How does a binder grip a surface where greasy and aromatic side chains lie among glutamates, and helices give way to a loop? That is the problem posed by this site on the phage tail assembly chaperone (TAC) from Lactobacillales, and the binder here is a nanobody. None of these designs has been made or assayed, so structures and binding effects alike are predictions.

Target sequence: MIEEQLIERLPKEPTVKQVRLALKFGKDFAQMEKMRTNTTDDVQSMDCYLEVIDSTVEFIKVILKLKPKETSELEEWTMERLIGLAFTLFYKLVNPTGVQTESSLEEVEKK

Starting nanobody: QGQLVESGGGLVQPGGSLRLSCADAGSFSFMHVYGWYRQAPGKERELVARILNPLLIDYADFVKGRFTISRDNAKSTLYLQMNSLKPEDTAMYYCAKLLFPNISLKFDYWGQGTRVTVSA

Predicted starting complex, target first:
């Protein structure tokens, strides 16, 4: 599997369900990373690591509708590759327009 | 975490090139999103480019094809190669870093900026 082809499975206009899945993944990931880095318990740290792996694989599987063989292939990927794909999917789902060029209006509305 | 230092700005003629660098003296992770923003005198700050990895690079419409964003994780450094510079590219250029995913990609930390002047 190559990431460029996998990413093409995403719709240009994501559904509410897909956005919810992405937001849940992003929130869970951030929470697990915070717990992993803040704990002094090695077992808890490893459990957070395992949970990060499992939730990341599940997110990719559900969003891209991976077949069992494709899901098994993710286990052969490096952590950086796996997490990199997951965050690429996350950002494309929650911010599909990409680059923001309306700086004047945006600055006024942020205040 | 807010230790971003830009360099490489300067005075250049139209059609010239510059390479901006941003050193991150804080934590540098493959999960961080980095970006370049610019602000011309009397104008609002605007996005130039942002990068997570080669699969997620976004350019503003006005700079597509002329500028290239890249990152060197081993050197904890972000780059902006700027070619075919125009007088309207004259601005203060800022490096920015986002630690964790968020919906709007609102950056958490900003550098002090490096000045680019394209004089005609």
């Amino acid at each position: 599997m190559i990431e460029e082809q996998l990413i093409e499975r995403l719709p240009k206009e994501p559904t509410v369900k897909q956005v919810r899945l992405a937001l849940k993944f992003g929130k869970d990931f951030a929470q697990m990373e915070k717990m992993r880095t803040n704990t002094t318990d090695d077992v808890q740290s490893m459990d957070c690591y395992l949970e990060v792996i499992d939730s990341t694989v599940e997110f990719i599987k559900v969003i891209l509708k991976l077949k069992p063989k494709e899901t098994s292939e993710l286990e052969e990927w490096t952590m950086e590759r796996l997490i990199g794909l997951a965050f690429t999917l996350f950002y494309k789902l929650v911010n599909p327009t990409g680059v923001q060029t309306e700086s004047s209006l945006e600055e006024v509305e942020k205040k | 975490q807010g230790q971003l230092v830009e360099s490489g700005g300067g005075l250049v003629q139209p059609g010239g090139s510059l390479r901006l660098s941003c050193a991150d003296a804080g934590s540098f992770s493959f999960m961080h999103v980095y970006g370049w923003y610019r602000q011309a005198p009397g104008k609002e700050r605007e996005l130039v480019a942002r990068i997570l990895n080669p699969l997620l690079i976004d350019y503003a419409d006005f700079v597509k094809g002329r500028f290239t964003i890249s990152r060197d994780n081993a050197k904890s450094t972000l780059y902006l190669q700027m070619n075919s510079l125009k007088p309207e590219d004259t601005a203060m250029y800022y490096c920015a870093k986002l630690l964790f995913p968020n919906i709007s990609l609102k950056f958490d930390y900003w550098g002090q900026g490096t000045r680019v002047t394209v004089s005609a």

Numbering is sequential along each chain and follows no antibody scheme. Each step alters the working design, the best so far. Substituted residues are always the binder's, and the residues they touch are the target's.

Q: The binder's Leu105, in CDR3, rests against target Tyr91. What does glycine in its place do?

A: It is expected to help, and Gly105 is kept. The pose shifts, Gly105 grazes Asn95 and Gln100, and binder Arg50 gains a hydrogen bond to the Asn95 backbone. Losing the side chain may let the target's loop come closer.

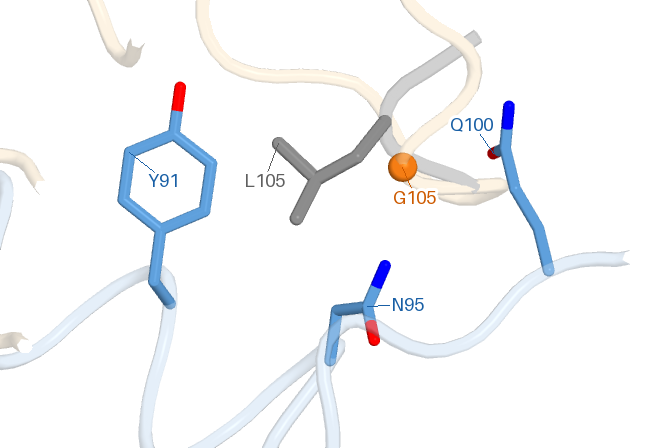
Glycine in place of Leu105, with the old side chain gray, the new residue orange, and target Tyr91, Asn95 and Gln100 blue. Dashes in these pictures mark polar contacts in a single prediction; a bond that most other predictions lack is treated as absent in the text.

Q: Phe30 in CDR1 touches Glu80 and Ile83, and Lys106 in CDR3 touches Gln100. What about isoleucine in place of Phe30 and glutamate in place of Lys106?

A: This variant is predicted to bind far more weakly. Ile30 keeps both partners, but Glu106 has no stable one, and binder Met31 and Phe100 lose Ile83 and Glu33, respectively. This step alone cannot divide the blame.

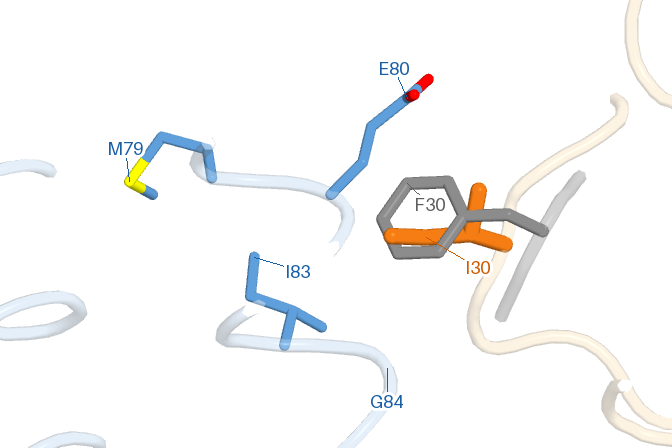
Isoleucine in place of Phe30, by target Glu80 and Ile83.

Q: Leu55 in CDR2 lies against Glu3, Glu4 and Ile7. What follows from glycine in its place?

A: It is expected to hurt greatly. No reliable pose emerges, so new contacts cannot be read. Leucine probably supplies an anchor on this helix that glycine cannot.

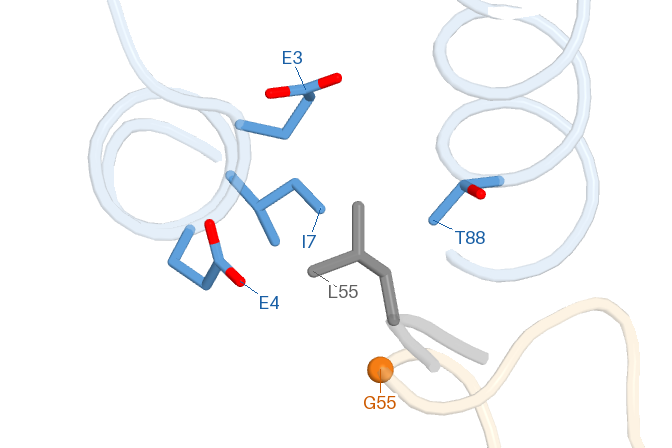
Glycine in place of Leu55, laid onto the earlier pose beside target Glu3, Glu4, Ile7 and Thr88.

Q: In CDR3, Lys106 touches Gln100, which Phe107 only brushes. How does glutamate in place of Lys106 fare with tyrosine in place of Phe107?

A: Predicted binding is about the same, and neither is kept. Glu106 meets target Val108 but sits near the like charge of target Glu107, while Tyr107 settles on Gln100. Since Glu106 is tolerated here, Ile30 becomes the likelier cause of the earlier loss.

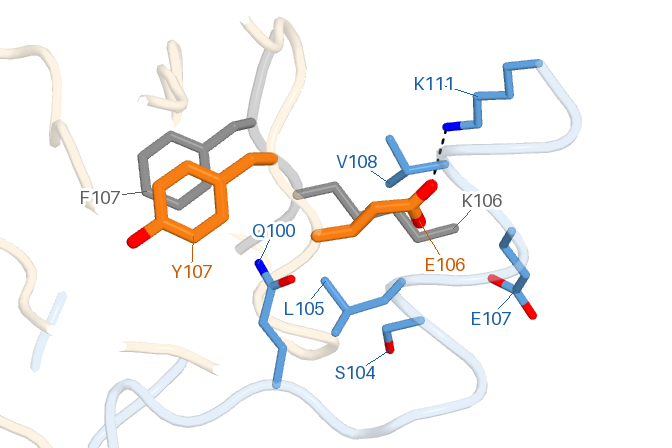
Glutamate in place of Lys106 and tyrosine in place of Phe107, by target Gln100, Glu107 and Val108.

Q: In CDR1, His32 has no lasting contact and Val33 touches Tyr91. What about aspartate in place of His32 and isoleucine in place of Val33?

A: The design is predicted to bind more tightly, and both carry forward. Ile33 stays on Tyr91, which Asp32 skims. In a shifted pose, the binder's Met31 backbone hydrogen-bonds to Tyr91 and Arg50 trades Asn95 for Thr97, though Phe30 loses Glu80 and Met31 loses Ile83. Isoleucine may cover the ring better, but neither substitution is isolated.

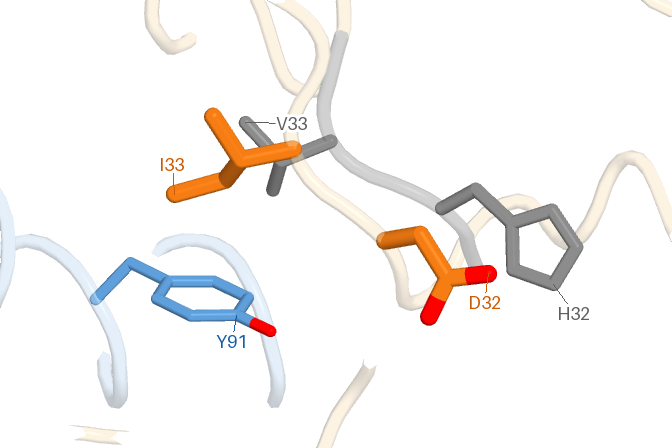
Aspartate in place of His32 and isoleucine in place of Val33, by target Tyr91.

Q: Leu55 now touches Glu3, Glu4, Ile7 and Thr88. What does tyrosine in its place do?

A: Little change is expected, so leucine stays. Tyr55 keeps all but Thr88, suggesting that another large, uncharged side chain can do this job.

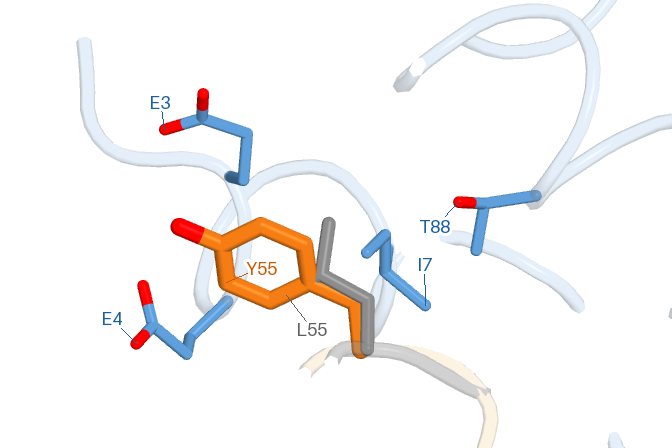
Tyrosine in place of Leu55, by target Glu3, Glu4, Ile7 and Thr88.

Q: In CDR3, Leu98 touches Pro96, and Ile103 touches Phe90 and Val94. What happens with arginine in place of each?

A: Weaker binding is predicted. The pose moves, Arg98 only grazes Tyr91 and Asn95, and Arg103 finds no regular partner. The binder gains contacts with Glu80 but loses its hydrogen bonds to Pro96 and Thr97. Charged groups probably suit this nonpolar patch poorly.

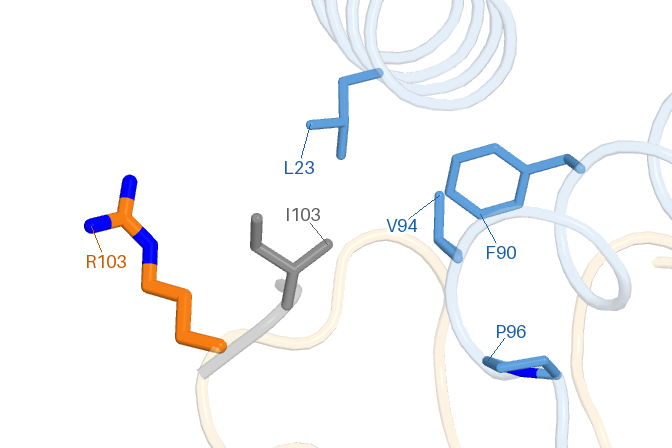
Arginine in place of Ile103, by target Leu23, Phe90, Val94 and Pro96.

Q: Phe100 in CDR3 nestles among Gly26, Phe29, Ala30, Phe87 and Phe90, while Gly105 shares a backbone hydrogen bond with Pro96. What about tyrosine in place of Phe100 and glutamate in place of Gly105?

A: Together they are expected to hurt badly. Tyr100 retains only Phe29 and Phe87, and Glu105 loses the bond. The pocket may lack room for a hydroxyl, a side chain at 105 may displace the loop, or both.

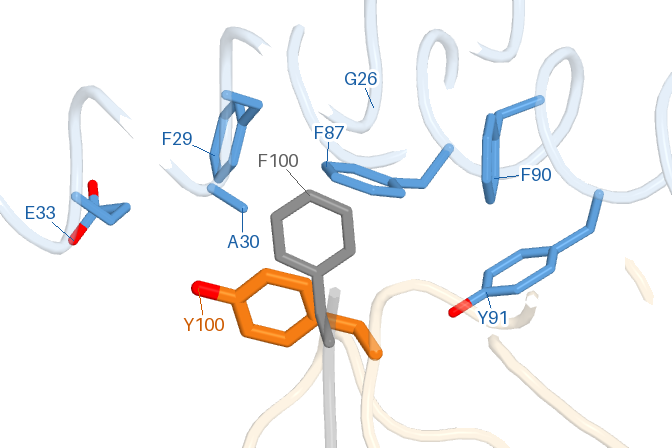
Tyrosine in place of Phe100, by target Phe29, Phe87 and Phe90.

Q: Leu55 lies on Glu3, Glu4, Ile7 and Thr88, and Phe107 now touches Thr97. How does arginine in place of Leu55 fare with leucine in place of Phe107?

A: The variant is predicted to bind much more weakly. Arg55 forms a salt bridge with Glu4, but Leu107 has no stable contact, and the shifted binder loses hydrogen bonds from Met31 to Tyr91 and Arg50 to Thr97. The salt bridge and other new contacts apparently cannot compensate.

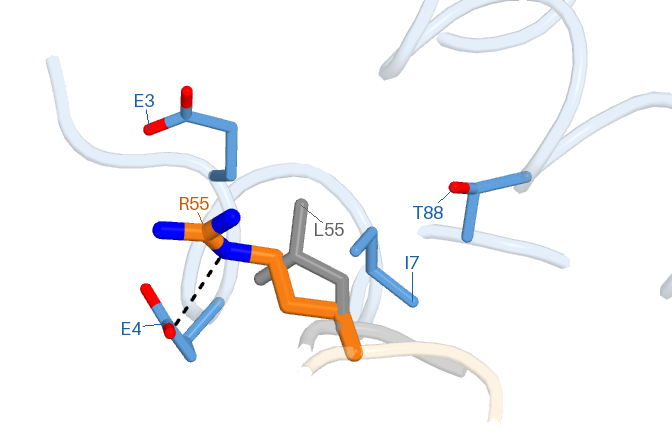
Arginine in place of Leu55, by target Glu3, Glu4 and Ile7.

Q: Phe30 now touches only Ile83, and Leu99 in CDR3 has no regular partner. What about leucine in place of Phe30 and glutamate in place of Leu99?

A: The pair is expected to help and joins the working design. Leu30 reaches both Glu80 and Ile83, and binder Met31 regains Ile83. Leucine may fit this helix better, though Glu99 could contribute despite making no lasting contact.

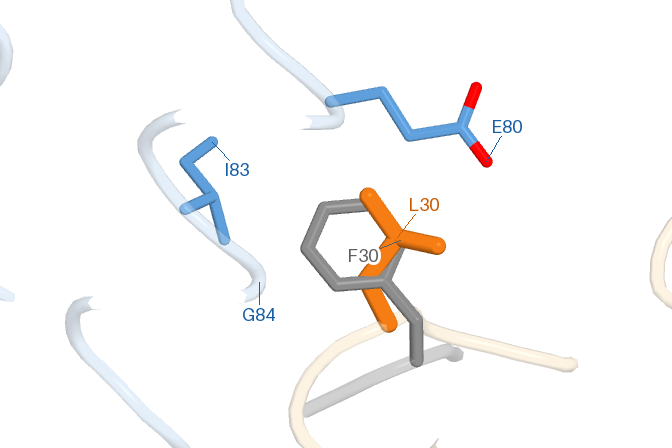
Leucine in place of Phe30, by target Glu80, Ile83 and Gly84.

Q: Met31 in CDR1 touches Phe29, Ile83 and Phe87, with its backbone bonded to Tyr91, and Phe107 touches Thr97. What do alanine in place of Met31 and histidine in place of Phe107 do?

A: Predicted binding hardly changes, and the working design stands. Ala31 keeps Phe87 and the backbone bond, while His107 loses Thr97. As the pose shifts, binder Gly105 releases Pro96 and binder Asn73 hydrogen-bonds to Glu80, a gain that may offset the losses.

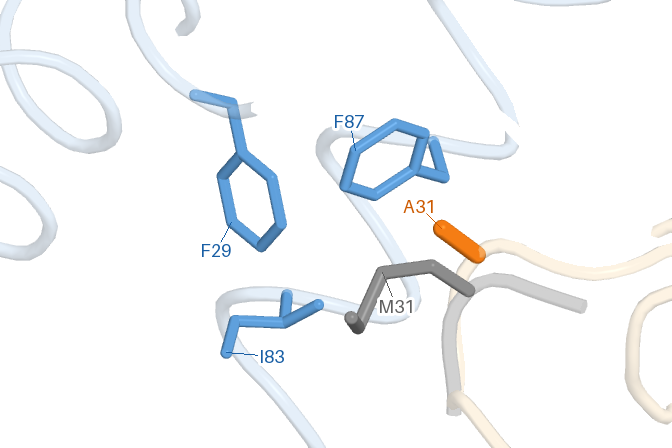
Alanine in place of Met31, by target Phe29, Ile83 and Phe87.

Q: Pro101 in CDR3 touches Ala30, and Gly105 bonds to Pro96. What about methionine in place of Pro101 and serine in place of Gly105?

A: Far weaker binding is predicted. Met101 reaches Ala30 and Glu33, but Ser105 loses Pro96, and in the altered pose binder Phe100 leaves Phe29 and Arg50 leaves Thr97. Proline's rigidity, glycine's freedom or both may set the shape of CDR3.

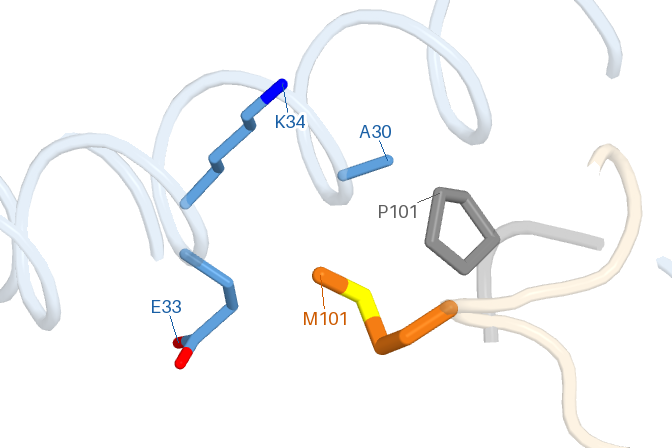
Methionine in place of Pro101, by target Ala30, Glu33 and Lys34.

Q: Ile33 rests on Tyr91, and Gly105 bonds to Pro96. What happens with tyrosine in place of each?

A: This is expected to hurt. Tyr33 still meets Tyr91, and Tyr105 lies against Asn95 and bonds to its backbone. However, the pose shifts, and binder Met31 and Leu56 lose Ile83 and Tyr91, respectively. The added bulk may push these neighbors away.

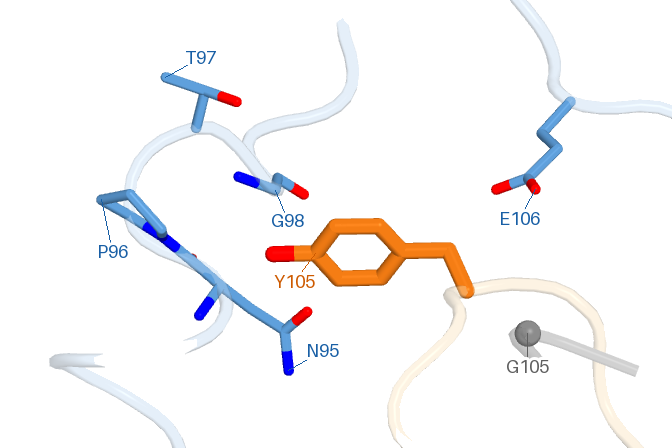
Tyrosine in place of Gly105, by target Asn95, Pro96 and Thr97.

Q: Asn102 in CDR3 makes no lasting contact with the target. What does isoleucine in its place do?

A: The variant is predicted to bind more weakly. Ile102 has no stable partner either, so the contacts leave this result unexplained.

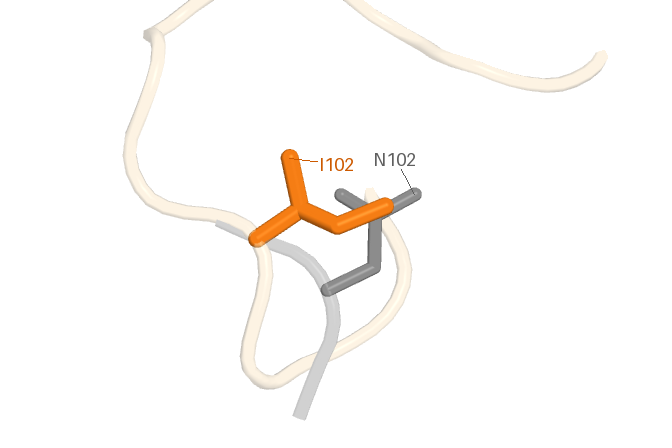
Isoleucine in place of Asn102, with no target residue near enough to draw.

Q: Met31 touches Phe29, Ile83, Phe87 and Tyr91, while Leu55 touches Glu3, Glu4, Ile7 and Thr88. What about arginine in place of Met31 and glycine in place of Leu55?

A: The combination is expected to hurt. Arg31 gives up Ile83 and forms a salt bridge with Glu33, Gly55 merely brushes Thr88 and Lys92, and the shifted binder loses its bond to Pro96. Gly55 is the likelier cause, given its effect alone.

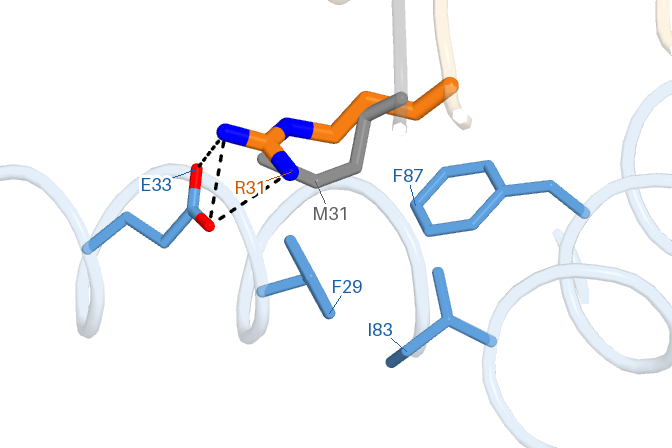
Arginine in place of Met31, by target Phe29, Glu33, Ile83 and Phe87.

Q: Leu30 touches Glu80 and Ile83, and Leu55 still covers the patch around Ile7. How does tryptophan in place of Leu30 fare with aspartate in place of Leu55?

A: Binding is predicted to weaken. Trp30 adds Met79, but binder Met31 loses Ile83, and Asp55 rests only on Ile7, close to the negative Glu4. Repulsion and lost packing plausibly contribute, though the substitutions cannot be separated.

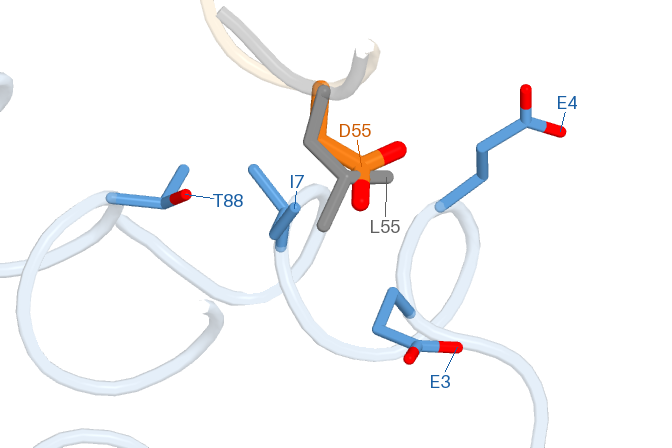
Aspartate in place of Leu55, by target Glu3, Glu4 and Ile7.

The best design overall carries Leu30, Asp32, Ile33, Glu99 and Gly105, and is predicted to bind far more tightly than the start.

Its sequence: QGQLVESGGGLVQPGGSLRLSCADAGSFSLMDIYGWYRQAPGKERELVARILNPLLIDYADFVKGRFTISRDNAKSTLYLQMNSLKPEDTAMYYCAKLEFPNISGKFDYWGQGTRVTVSA

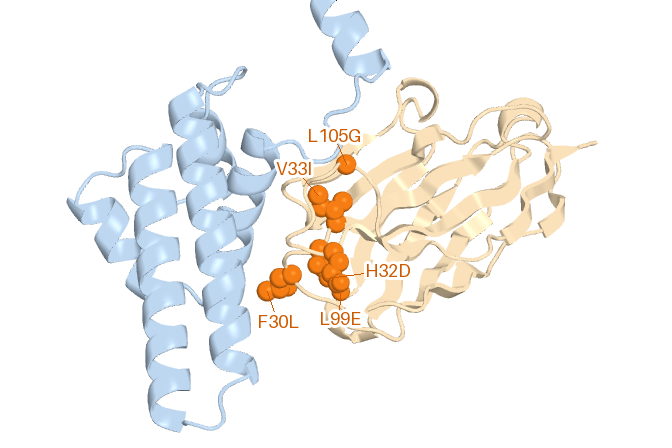
The final complex, with the target pale blue, the binder pale orange and the substituted side chains as orange spheres.

The predictions favor a largely nonpolar grip on the target's helices. The binder places Phe100 in the pocket lined by Phe29, Phe87 and Phe90, Ile103 on Phe90 and Val94, and Ile33, Leu52 and Leu56 around Tyr91. Binder position 55 calls for a large, uncharged side chain such as leucine or tyrosine, leucine suits position 30, and position 31 appears more forgiving. Hydrogen bonds complete the interface, from binder Asn53 to Gly84 and Thr88, Met31 to Tyr91, Arg50 to Thr97 and Gly105 to Pro96.

The predictions disfavor glycine at binder position 55, leucine at 105 and isoleucine at 102. Less certainly, because the evidence comes from paired substitutions, they argue against other side chains at 105, charge at 55, 98 or 103, isoleucine at 30, and replacing Phe100 or Pro101.